The target is a short-chain alcohol dehydrogenase from Pseudomonadota.

Target sequence: MQRQKSGHIINTSSVAGHLVRPGGVVYSATKHAVRVISEGLRQEVKPFNIRSTIISPGAIKTELPDHISESDIAAGVKDFCDNFAIPADSFARCVVFAISQPDDVDINEILYRPTAQQL

Starting minibinder: SRLERKIAQLRRIRDRLAGMRGSSVEEIRRAITEHAEAMVEVLEAAVEEGVEDFDEILSLFTFIILN

A model of the two together, with the target as the first chain:
């Protein structure tokens, strides 16, 4: 008997969801809120046999640092994409790891940084 | 606008990920990499356009993979 579909929800937060730095307060507040919302969602989808993982990356390699303005959100995005950024496939490898766990294992957050990133 | 194009691209990748039941691990990993890159591009465009309402943008940073 085919009983259930299952799935995995991925919510993207950031290192900024775990700390606050001057000039990035709004961005950090937003990313903290993502983590709170994700925990609420995790609890709500339990009856549906759906897993949920927050991915909180540090800097991901991008063109962003060259285009960022002086706004509070832009400062947070600039910190996200700073000089030590690593390729986005590290994000993808984290997601694959979480979804590849046995069905009775639910990884709820992976927090990672480029090795050179101090904060 | 550039932001609208980047949002549309991000939405398409998110929707593709939801439909990848049965795809190989490598295909899924590549699509997730594309999604992460598209997320960054949306943020860049939003900053350039001075956007202050991030509700729709934040909803696009969530995606689902079905088993």
């Amino acid at each position: 008997m085919q009983r259930q579909k299952s799935g995995h929800i991925i919510n993207t937060s950031s290192v900024a969801g775990h700390l606050v730095r001057p000039g990035g307060v709004v961005y950090s507040a937003t990313k903290h809120a993502v983590r709170v919302i994700s925990e609420g969602l995790r609890q709500e989808v339990k009856p549906f046999n759906i897993r949920s993982t927050i991915i909180s990356p540090g800097a991901i390699k991008t063109e962003l640092p060259d285009h960022i303005s002086e706004s509070d959100i832009a400062a947070g995005v600039k910190d996200f994409c700073d000089n030590f950024a690593i390729p986005a496939d590290s994000f993808a490898r984290c997601v694959v790891f979480a979804i590849s766990q046995p069905d009775d294992v639910d990884i709820n957050e992976i927090l990672y940084r480029p090795t050179a990133q101090q904060l | 606008s550039r932001l609208e194009r980047k949002i549309a691209q991000l939405r398409r990748i998110r929707d593709r990920l939801a439909g990848m039941r049965g795809s190989s691990v490598e295909e899924i990993r590549r699509a997730i990499t594309e999604h992460a890159e598209a997320m960054v591009e949306v943020l860049e465009a939003a900053v350039e356009e001075g956007v202050e309402d991030f509700d729709e943008i934040l909803s696009l940073f969530t995606f689902i993979i079905l088993n």

Every structure here is a computed model, and every binding outcome is a prediction drawn from such models rather than a measurement.

In the starting binder, R21 lies near the like-charged target K5, A36 rests on target F91, and F61 hydrogen-bonds through its backbone to target T12. How does a design with R21K, A36V and F61Y compare with this baseline?

Prediction: It ranks far lower and is dropped. No reliable binding arrangement emerges, so contacts cannot show which mutation is responsible.

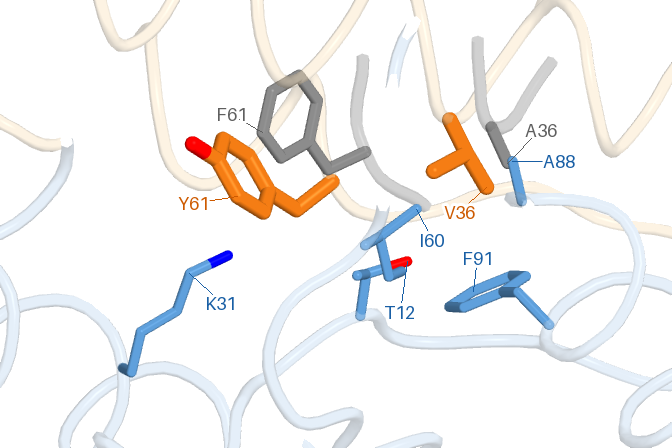
F61Y and A36V near target T12, K31 and F91, with old side chains gray, new ones orange and target residues blue. These views use one predicted model apiece and draw its polar contacts as dashes; the discussion ignores those that don't recur across predictions.

Binder E37, in helix 2, only grazes target A88. What does reversing its charge with E37R do?

Prediction: The calculation disfavors it, and the baseline stands. Arginine grazes A88 too, but binder V40 loses its packing on target T62, so the cost may be indirect.

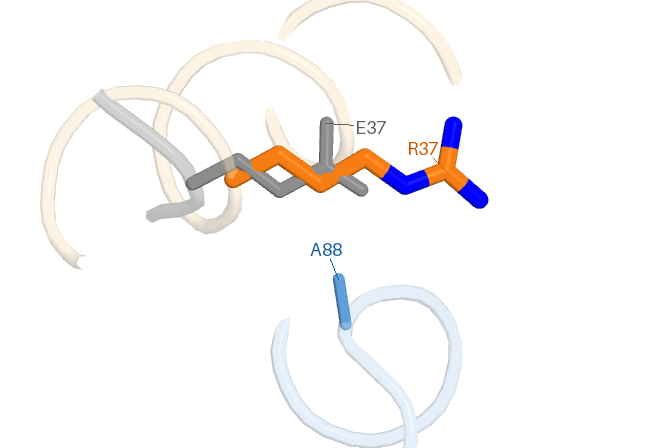
E37R beside target A88.

In helix 2, binder E44 packs against target L64, while the binder's loop residue T62 hydrogen-bonds to target N11. What follows from E44S with T62N?

Prediction: Predicted affinity is lower, so neither is kept. S44 has no steady contact, and N62 rests on target N11 and bonds to the backbone of target T12. Binder L43 leaves target V77, and binder F61 loses its backbone pairing with T12. These losses may outweigh the new bond.

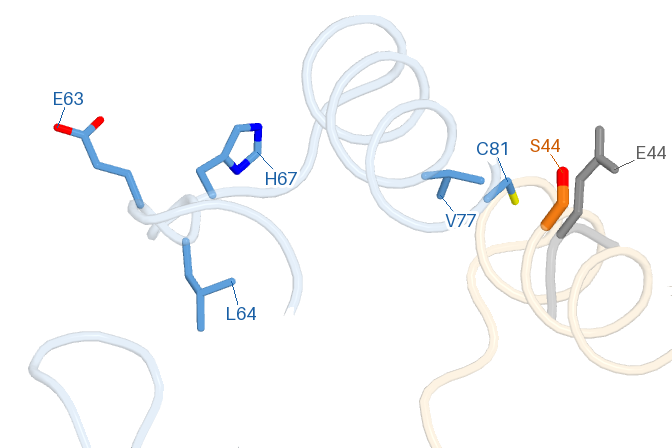
E44S with target L64, H67 and V77.

Binder I32, in helix 2, sits against target F91, A92 and V95. Binder R21 is near target K5, and E44 meets target L64. How do R21K, I32Q and E44R fare together?

Prediction: They are strongly disfavored and set aside. The model cannot place the binder with confidence. A polar glutamine on a hydrophobic patch is a plausible cause, though it is not tested alone.

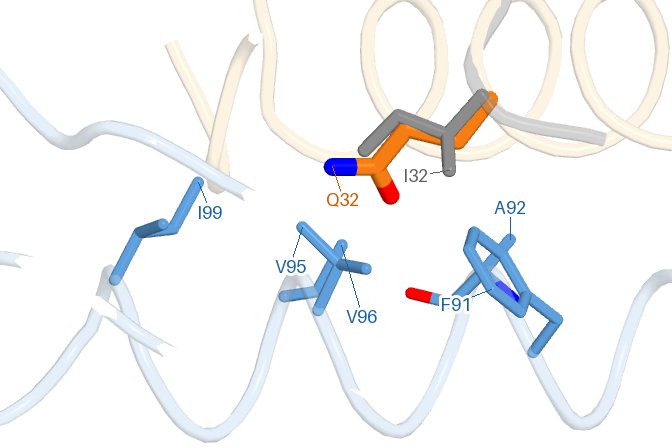
I32Q, laid onto the earlier design's pose, with target F91, A92 and V95.

On the binder's strand, F63 pairs its backbone with target I10 and packs against I10, F91 and V95. What is the effect of F63L?

Prediction: It is predicted to be advantageous and becomes the baseline. Leucine keeps both interactions with I10 but gives up F91 and V95, and binder L43 leaves target V77. These losses do not explain the gain; perhaps the smaller side chain fits with less strain.

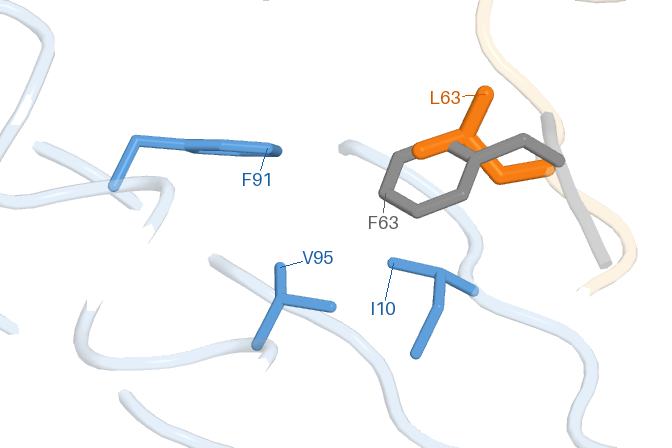
F63L among target I10, F91 and V95.

Binder E37 now rests on target T62 and A88, and F61, in helix 3, bonds through its backbone to target T12. Where does a design with E37D and F61M rank?

Prediction: Far lower, leaving the baseline unchanged. The shorter D37 only brushes the target, and M61 retains just the backbone pairing with T12. Binder T33 loses target D89 and binder V40 loses target I60, suggesting that helix 2 sits less snugly.

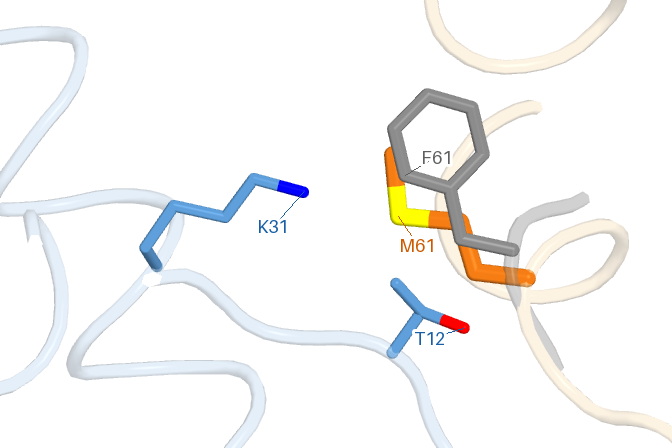
F61M near target T12 and K31.

The binder's strand residue L66 makes only glancing contact with target S6 and G7. What happens with L66A?

Prediction: It is predicted to be damaging, so leucine stays. Alanine has no lasting contact, and binder T33 no longer reaches target D89. Alanine's weaker preference for strands may contribute.

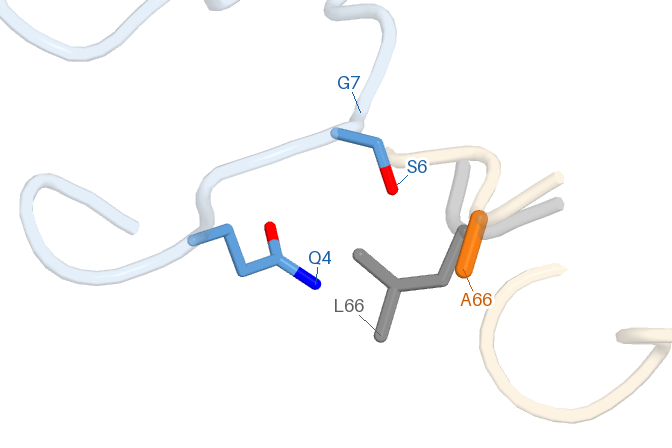
L66A beside target Q4, S6 and G7.

Binder T33, in helix 2, lies against target A88 and D89. How does the design respond when T33S removes a methyl group?

Prediction: Predicted affinity is much lower, and threonine is retained. Serine only skims target A88, D89 and A92, and the binder shifts. Its A36 and M39 gain target F84, while packing on target T12, I60 and T30 is lost. The methyl may help seat the helix in this particular baseline.

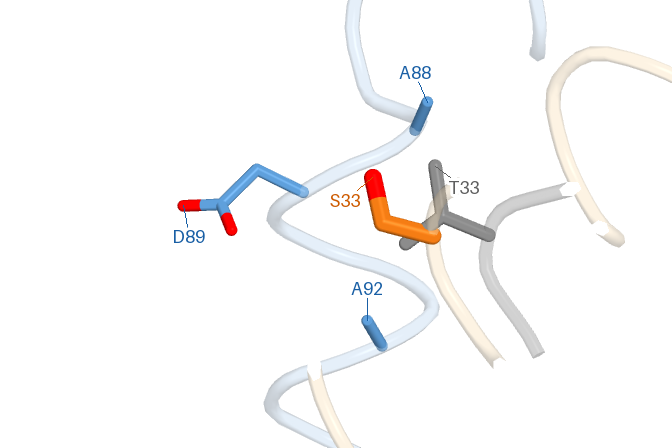
T33S with target A88, D89 and A92.

Binder E41, in helix 2, grazes target T62, while binder L63 pairs with and packs against target I10. What comes of E41A with L63T?

Prediction: The pair is heavily disfavored and discarded. No dependable complex is found. Threonine may be too small and polar for the site by I10, but a contribution from E41A cannot be excluded.

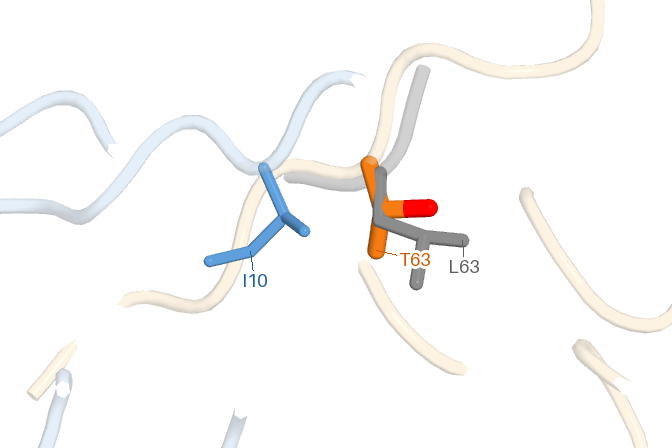
L63T next to target I10.

Binder L43 lightly touches target Y27, as E44 does target T62, and I64 target H8 and I9. How does the combination L43E, E44R and I64F compare?

Prediction: It ranks higher, and all three mutations enter the baseline. From helix 2, E43 packs against and hydrogen-bonds to Y27 and forms a salt bridge with target K31. On the strand, F64 settles on target I9 and I50, while R44 remains peripheral. Binder L58 gains target V34, and T33 loses target D89. Either the charge pairing or the added packing could account for the gain.

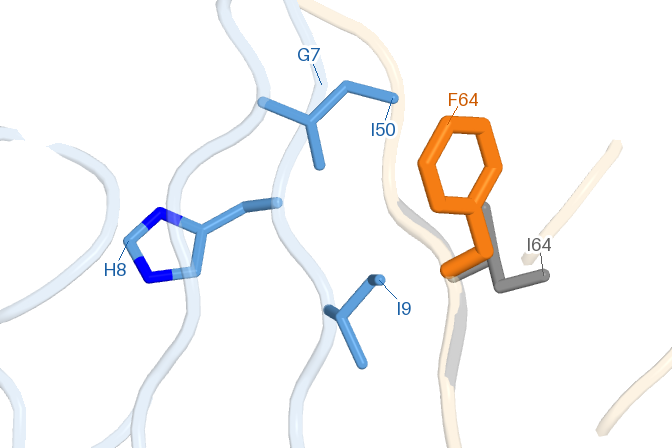
I64F among target G7, H8, I9 and I50.

Binder I32 contacts target F91, A92 and V95, T33 contacts target A88, and binder T62 bonds to target N11. What do I32V, T33S and T62N do together?

Prediction: They are predicted to be tolerated, ranking about level, and are not adopted. V32 keeps the hydrophobic contacts, S33 touches only lightly, and N62 bonds to both N11 and the backbone of target T12. Elsewhere, binder V25 gains target V96 while M39 loses target F91, among other trades that may cancel out.

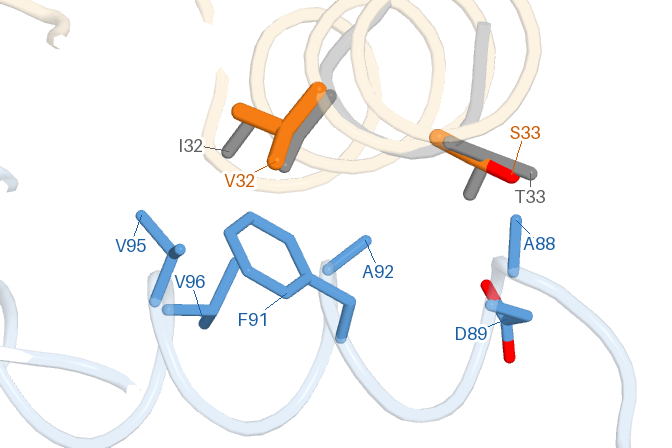
I32V and T33S with target A88, F91, A92 and V95.

Binder T62 hydrogen-bonds to target N11, and its neighbour L63 pairs with and rests on target I10. What if both become isoleucine, through T62I and L63I?

Prediction: The design ranks lower, and the baseline holds. I63 preserves leucine's contacts, but I62 has no hydroxyl and loses the bond to N11. That loss is the likelier cause, although the mutations are not separated.

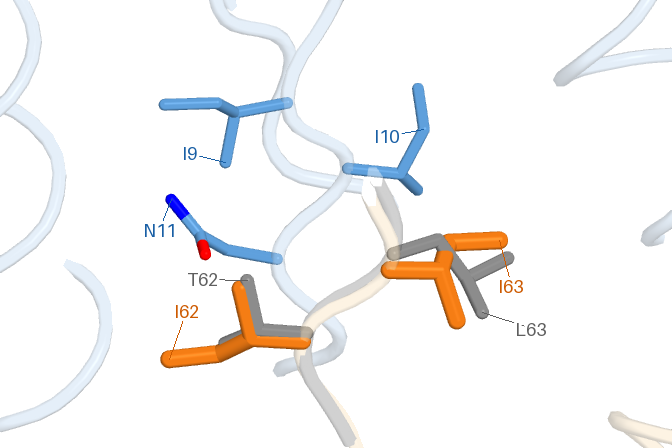
L63I and T62I along target I9, I10 and N11.

Binder R44 brushes target I60 and T62. In helix 3, L58 lies on target T30 and V34, and the F61 backbone bonds to target T12. How do R44L, L58S and F61S fare?

Prediction: The calculation disfavors them, and none is carried forward. L44 reaches target V77 and S61 adds a bond to T12, but S58 scarcely meets the target, and binder M39 loses target T12 and F91. Replacing large side chains with serines may cost more packing than the new contacts repay.

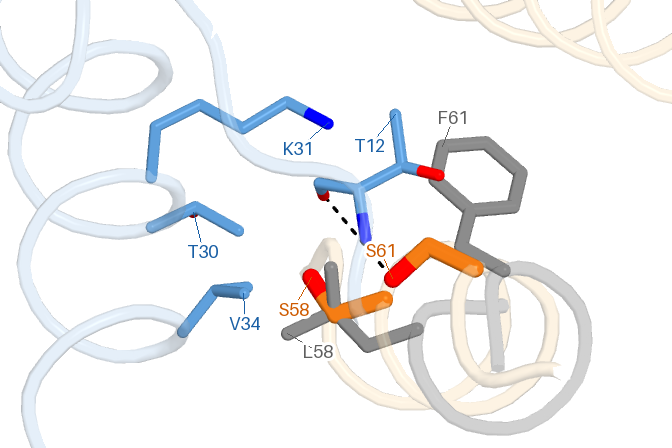
F61S and L58S near target T12, T30, K31 and V34.

Binder I32 fits against target F91, A92 and V95, while E37 rests on target A88 near the like-charged target E63. What results from the aromatic replacements I32W and E37Y?

Prediction: They are predicted to be very damaging and are left behind. W32 additionally reaches target I10, and Y37 spreads over target K61, T62 and E63. However, binder L63 loses its packing on I10, R29 loses target V96, and F61 loses a bond to target T12. The added bulk probably crowds out existing interactions.

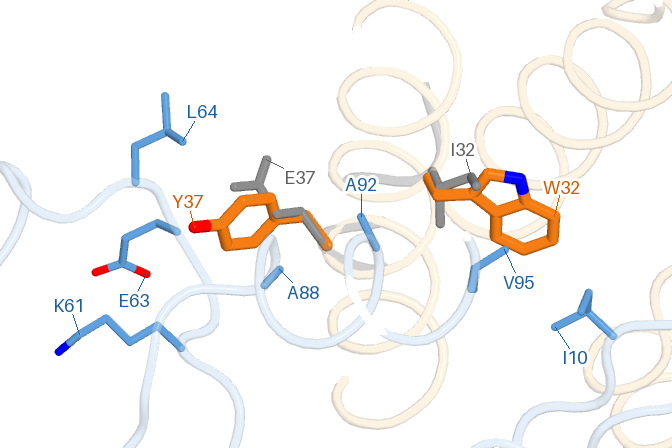
E37Y and I32W with target I10, K61, E63, A88 and V95.

Binder A36 meets target F91, F64 lies on target I9 and I50, and L66 skims target S6 and G7. Where do A36M, F64D and L66I place the design?

Prediction: It ranks far below the baseline, which is kept. M36 extends to target I60 and A88, but D64 and I66 make only faint contact, and binder I65 loses target I99. A charge beside hydrophobic residues, crowding at position 36, or both could be responsible.

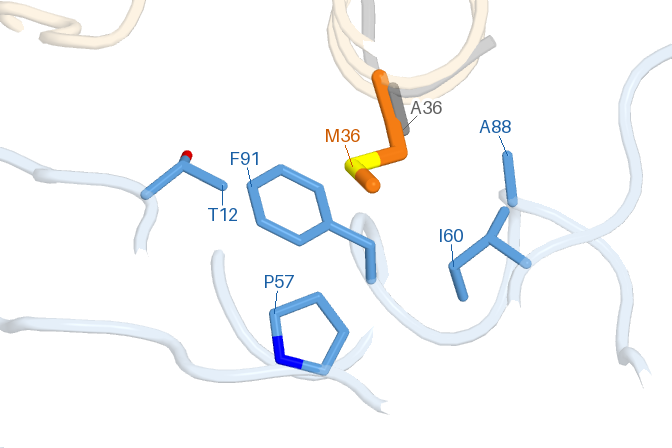
A36M among target T12, I60, A88 and F91.

The ring of binder F64 rests against target I9 and I50. What happens when F64I alone restores the original residue?

Prediction: Predicted affinity is about the same, and F64 stays. Isoleucine merely grazes target H8, so the ring's packing appears dispensable. The earlier gain therefore probably owes more to L43E, E44R or both.

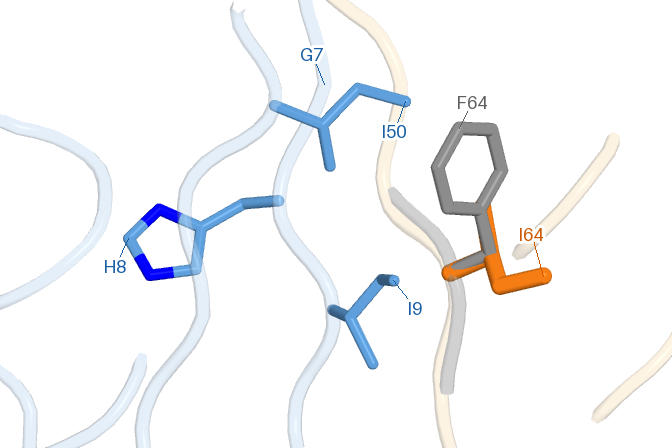
F64I with target G7, H8, I9 and I50.

In the present baseline, binder T33 packs against target A88 only. What does T33S do in this setting?

Prediction: The ranking is essentially unchanged, and the baseline remains. Serine holds on to A88. The methyl may matter less now that threonine no longer reaches target D89, or binder E43 may steady the helix against the shift seen earlier.

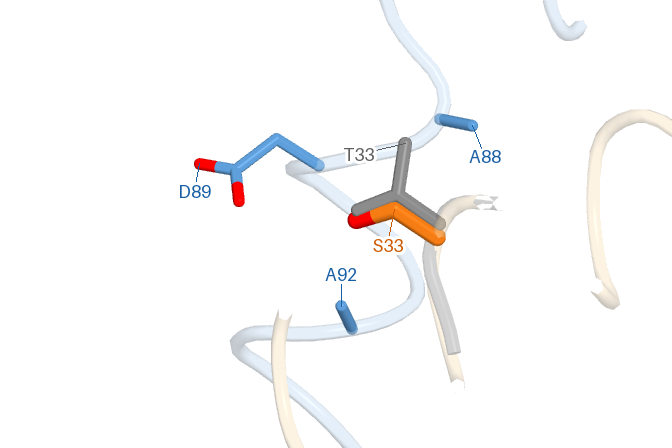
T33S beside target A88, D89 and A92.

Binder E43 hydrogen-bonds to target Y27 and pairs with target K31, while the binder's terminal N67 brushes target S6 and R51. How does E43R with N67M compare?

Prediction: It is disfavored and not retained. M67 pairs with the backbone of S6 and packs against target G7 and I99. R43 still lies on Y27 but loses the hydrogen bond and salt bridge, and binder L58 leaves target T30. Reversing the charge beside K31 is the most plausible cost.

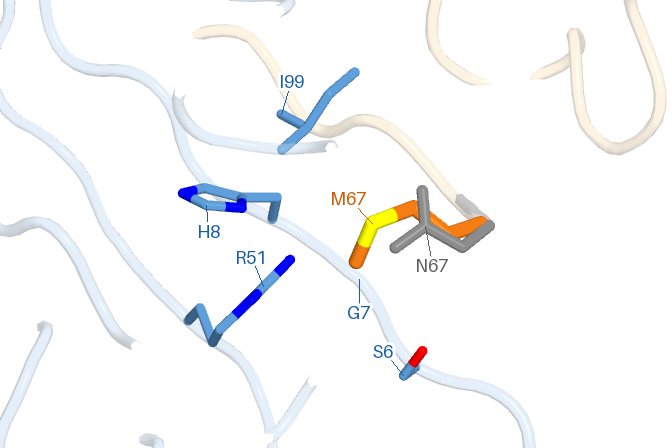
N67M near target S6, G7, R51 and I99.

Binder T33 sits on target A88, and L58 on target T30 and V34. What is the outcome of T33S with L58H?

Prediction: The pair is favored by the calculation and becomes the baseline. S33 keeps A88, while H58 packs against target Y27 and K31, the partners of binder E43. Binder F61 loses its bonds to target T12, and I65 loses target I99. Since T33S alone is neutral on the same baseline, L58H probably supplies the gain, perhaps because its polar ring suits this aromatic and charged surface.

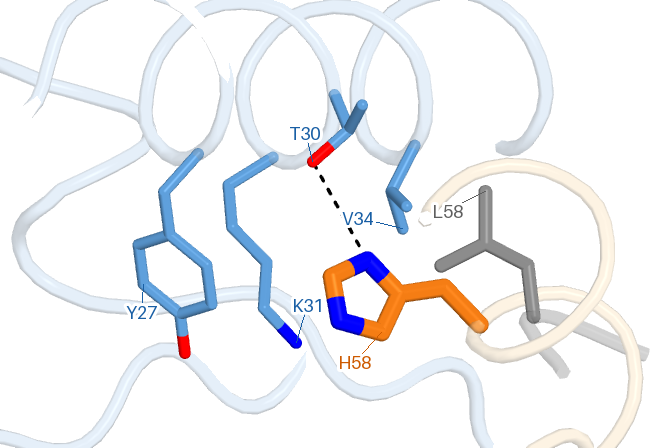
L58H among target Y27, T30, K31 and V34.

This design is the best overall and ranks far higher than the start. It carries T33S, L43E, E44R, L58H, F63L and I64F, and its interface is modelled with confidence.

Final sequence: SRLERKIAQLRRIRDRLAGMRGSSVEEIRRAISEHAEAMVEVERAAVEEGVEDFDEIHSLFTLFILN

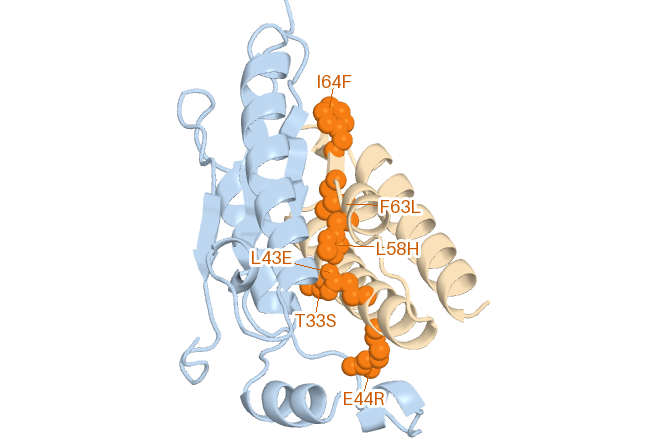
The whole final complex, with the target pale blue, the binder pale orange and side chains that differ from the start as orange spheres.

The predictions favor a binder whose L63, I65 and N67 pair backbones with target I10, H8 and S6. At binder position 63, leucine is preferred to phenylalanine. Position 62 appears to want a side chain that hydrogen-bonds to target N11, position 64 accepts phenylalanine or isoleucine, and position 66 does better with leucine than alanine.

Along helix 2, the favored designs cover target F91, A92 and V95 with compact hydrophobic residues: isoleucine or valine at binder position 32 and alanine at 36, supported by M39. Binder E43 and H58 complement target Y27 and K31 with a negative charge and a polar ring. Serine at binder position 33 is tolerated in the later designs but very costly in an earlier one.

The calculation disfavors arginine at binder position 37. It also disfavors designs with glutamine or tryptophan at 32, larger residues at 36, arginine at 43, serine at 58, replacements for F61, threonine at 63 or aspartate at 64, although each of these comes with other mutations that may share the blame.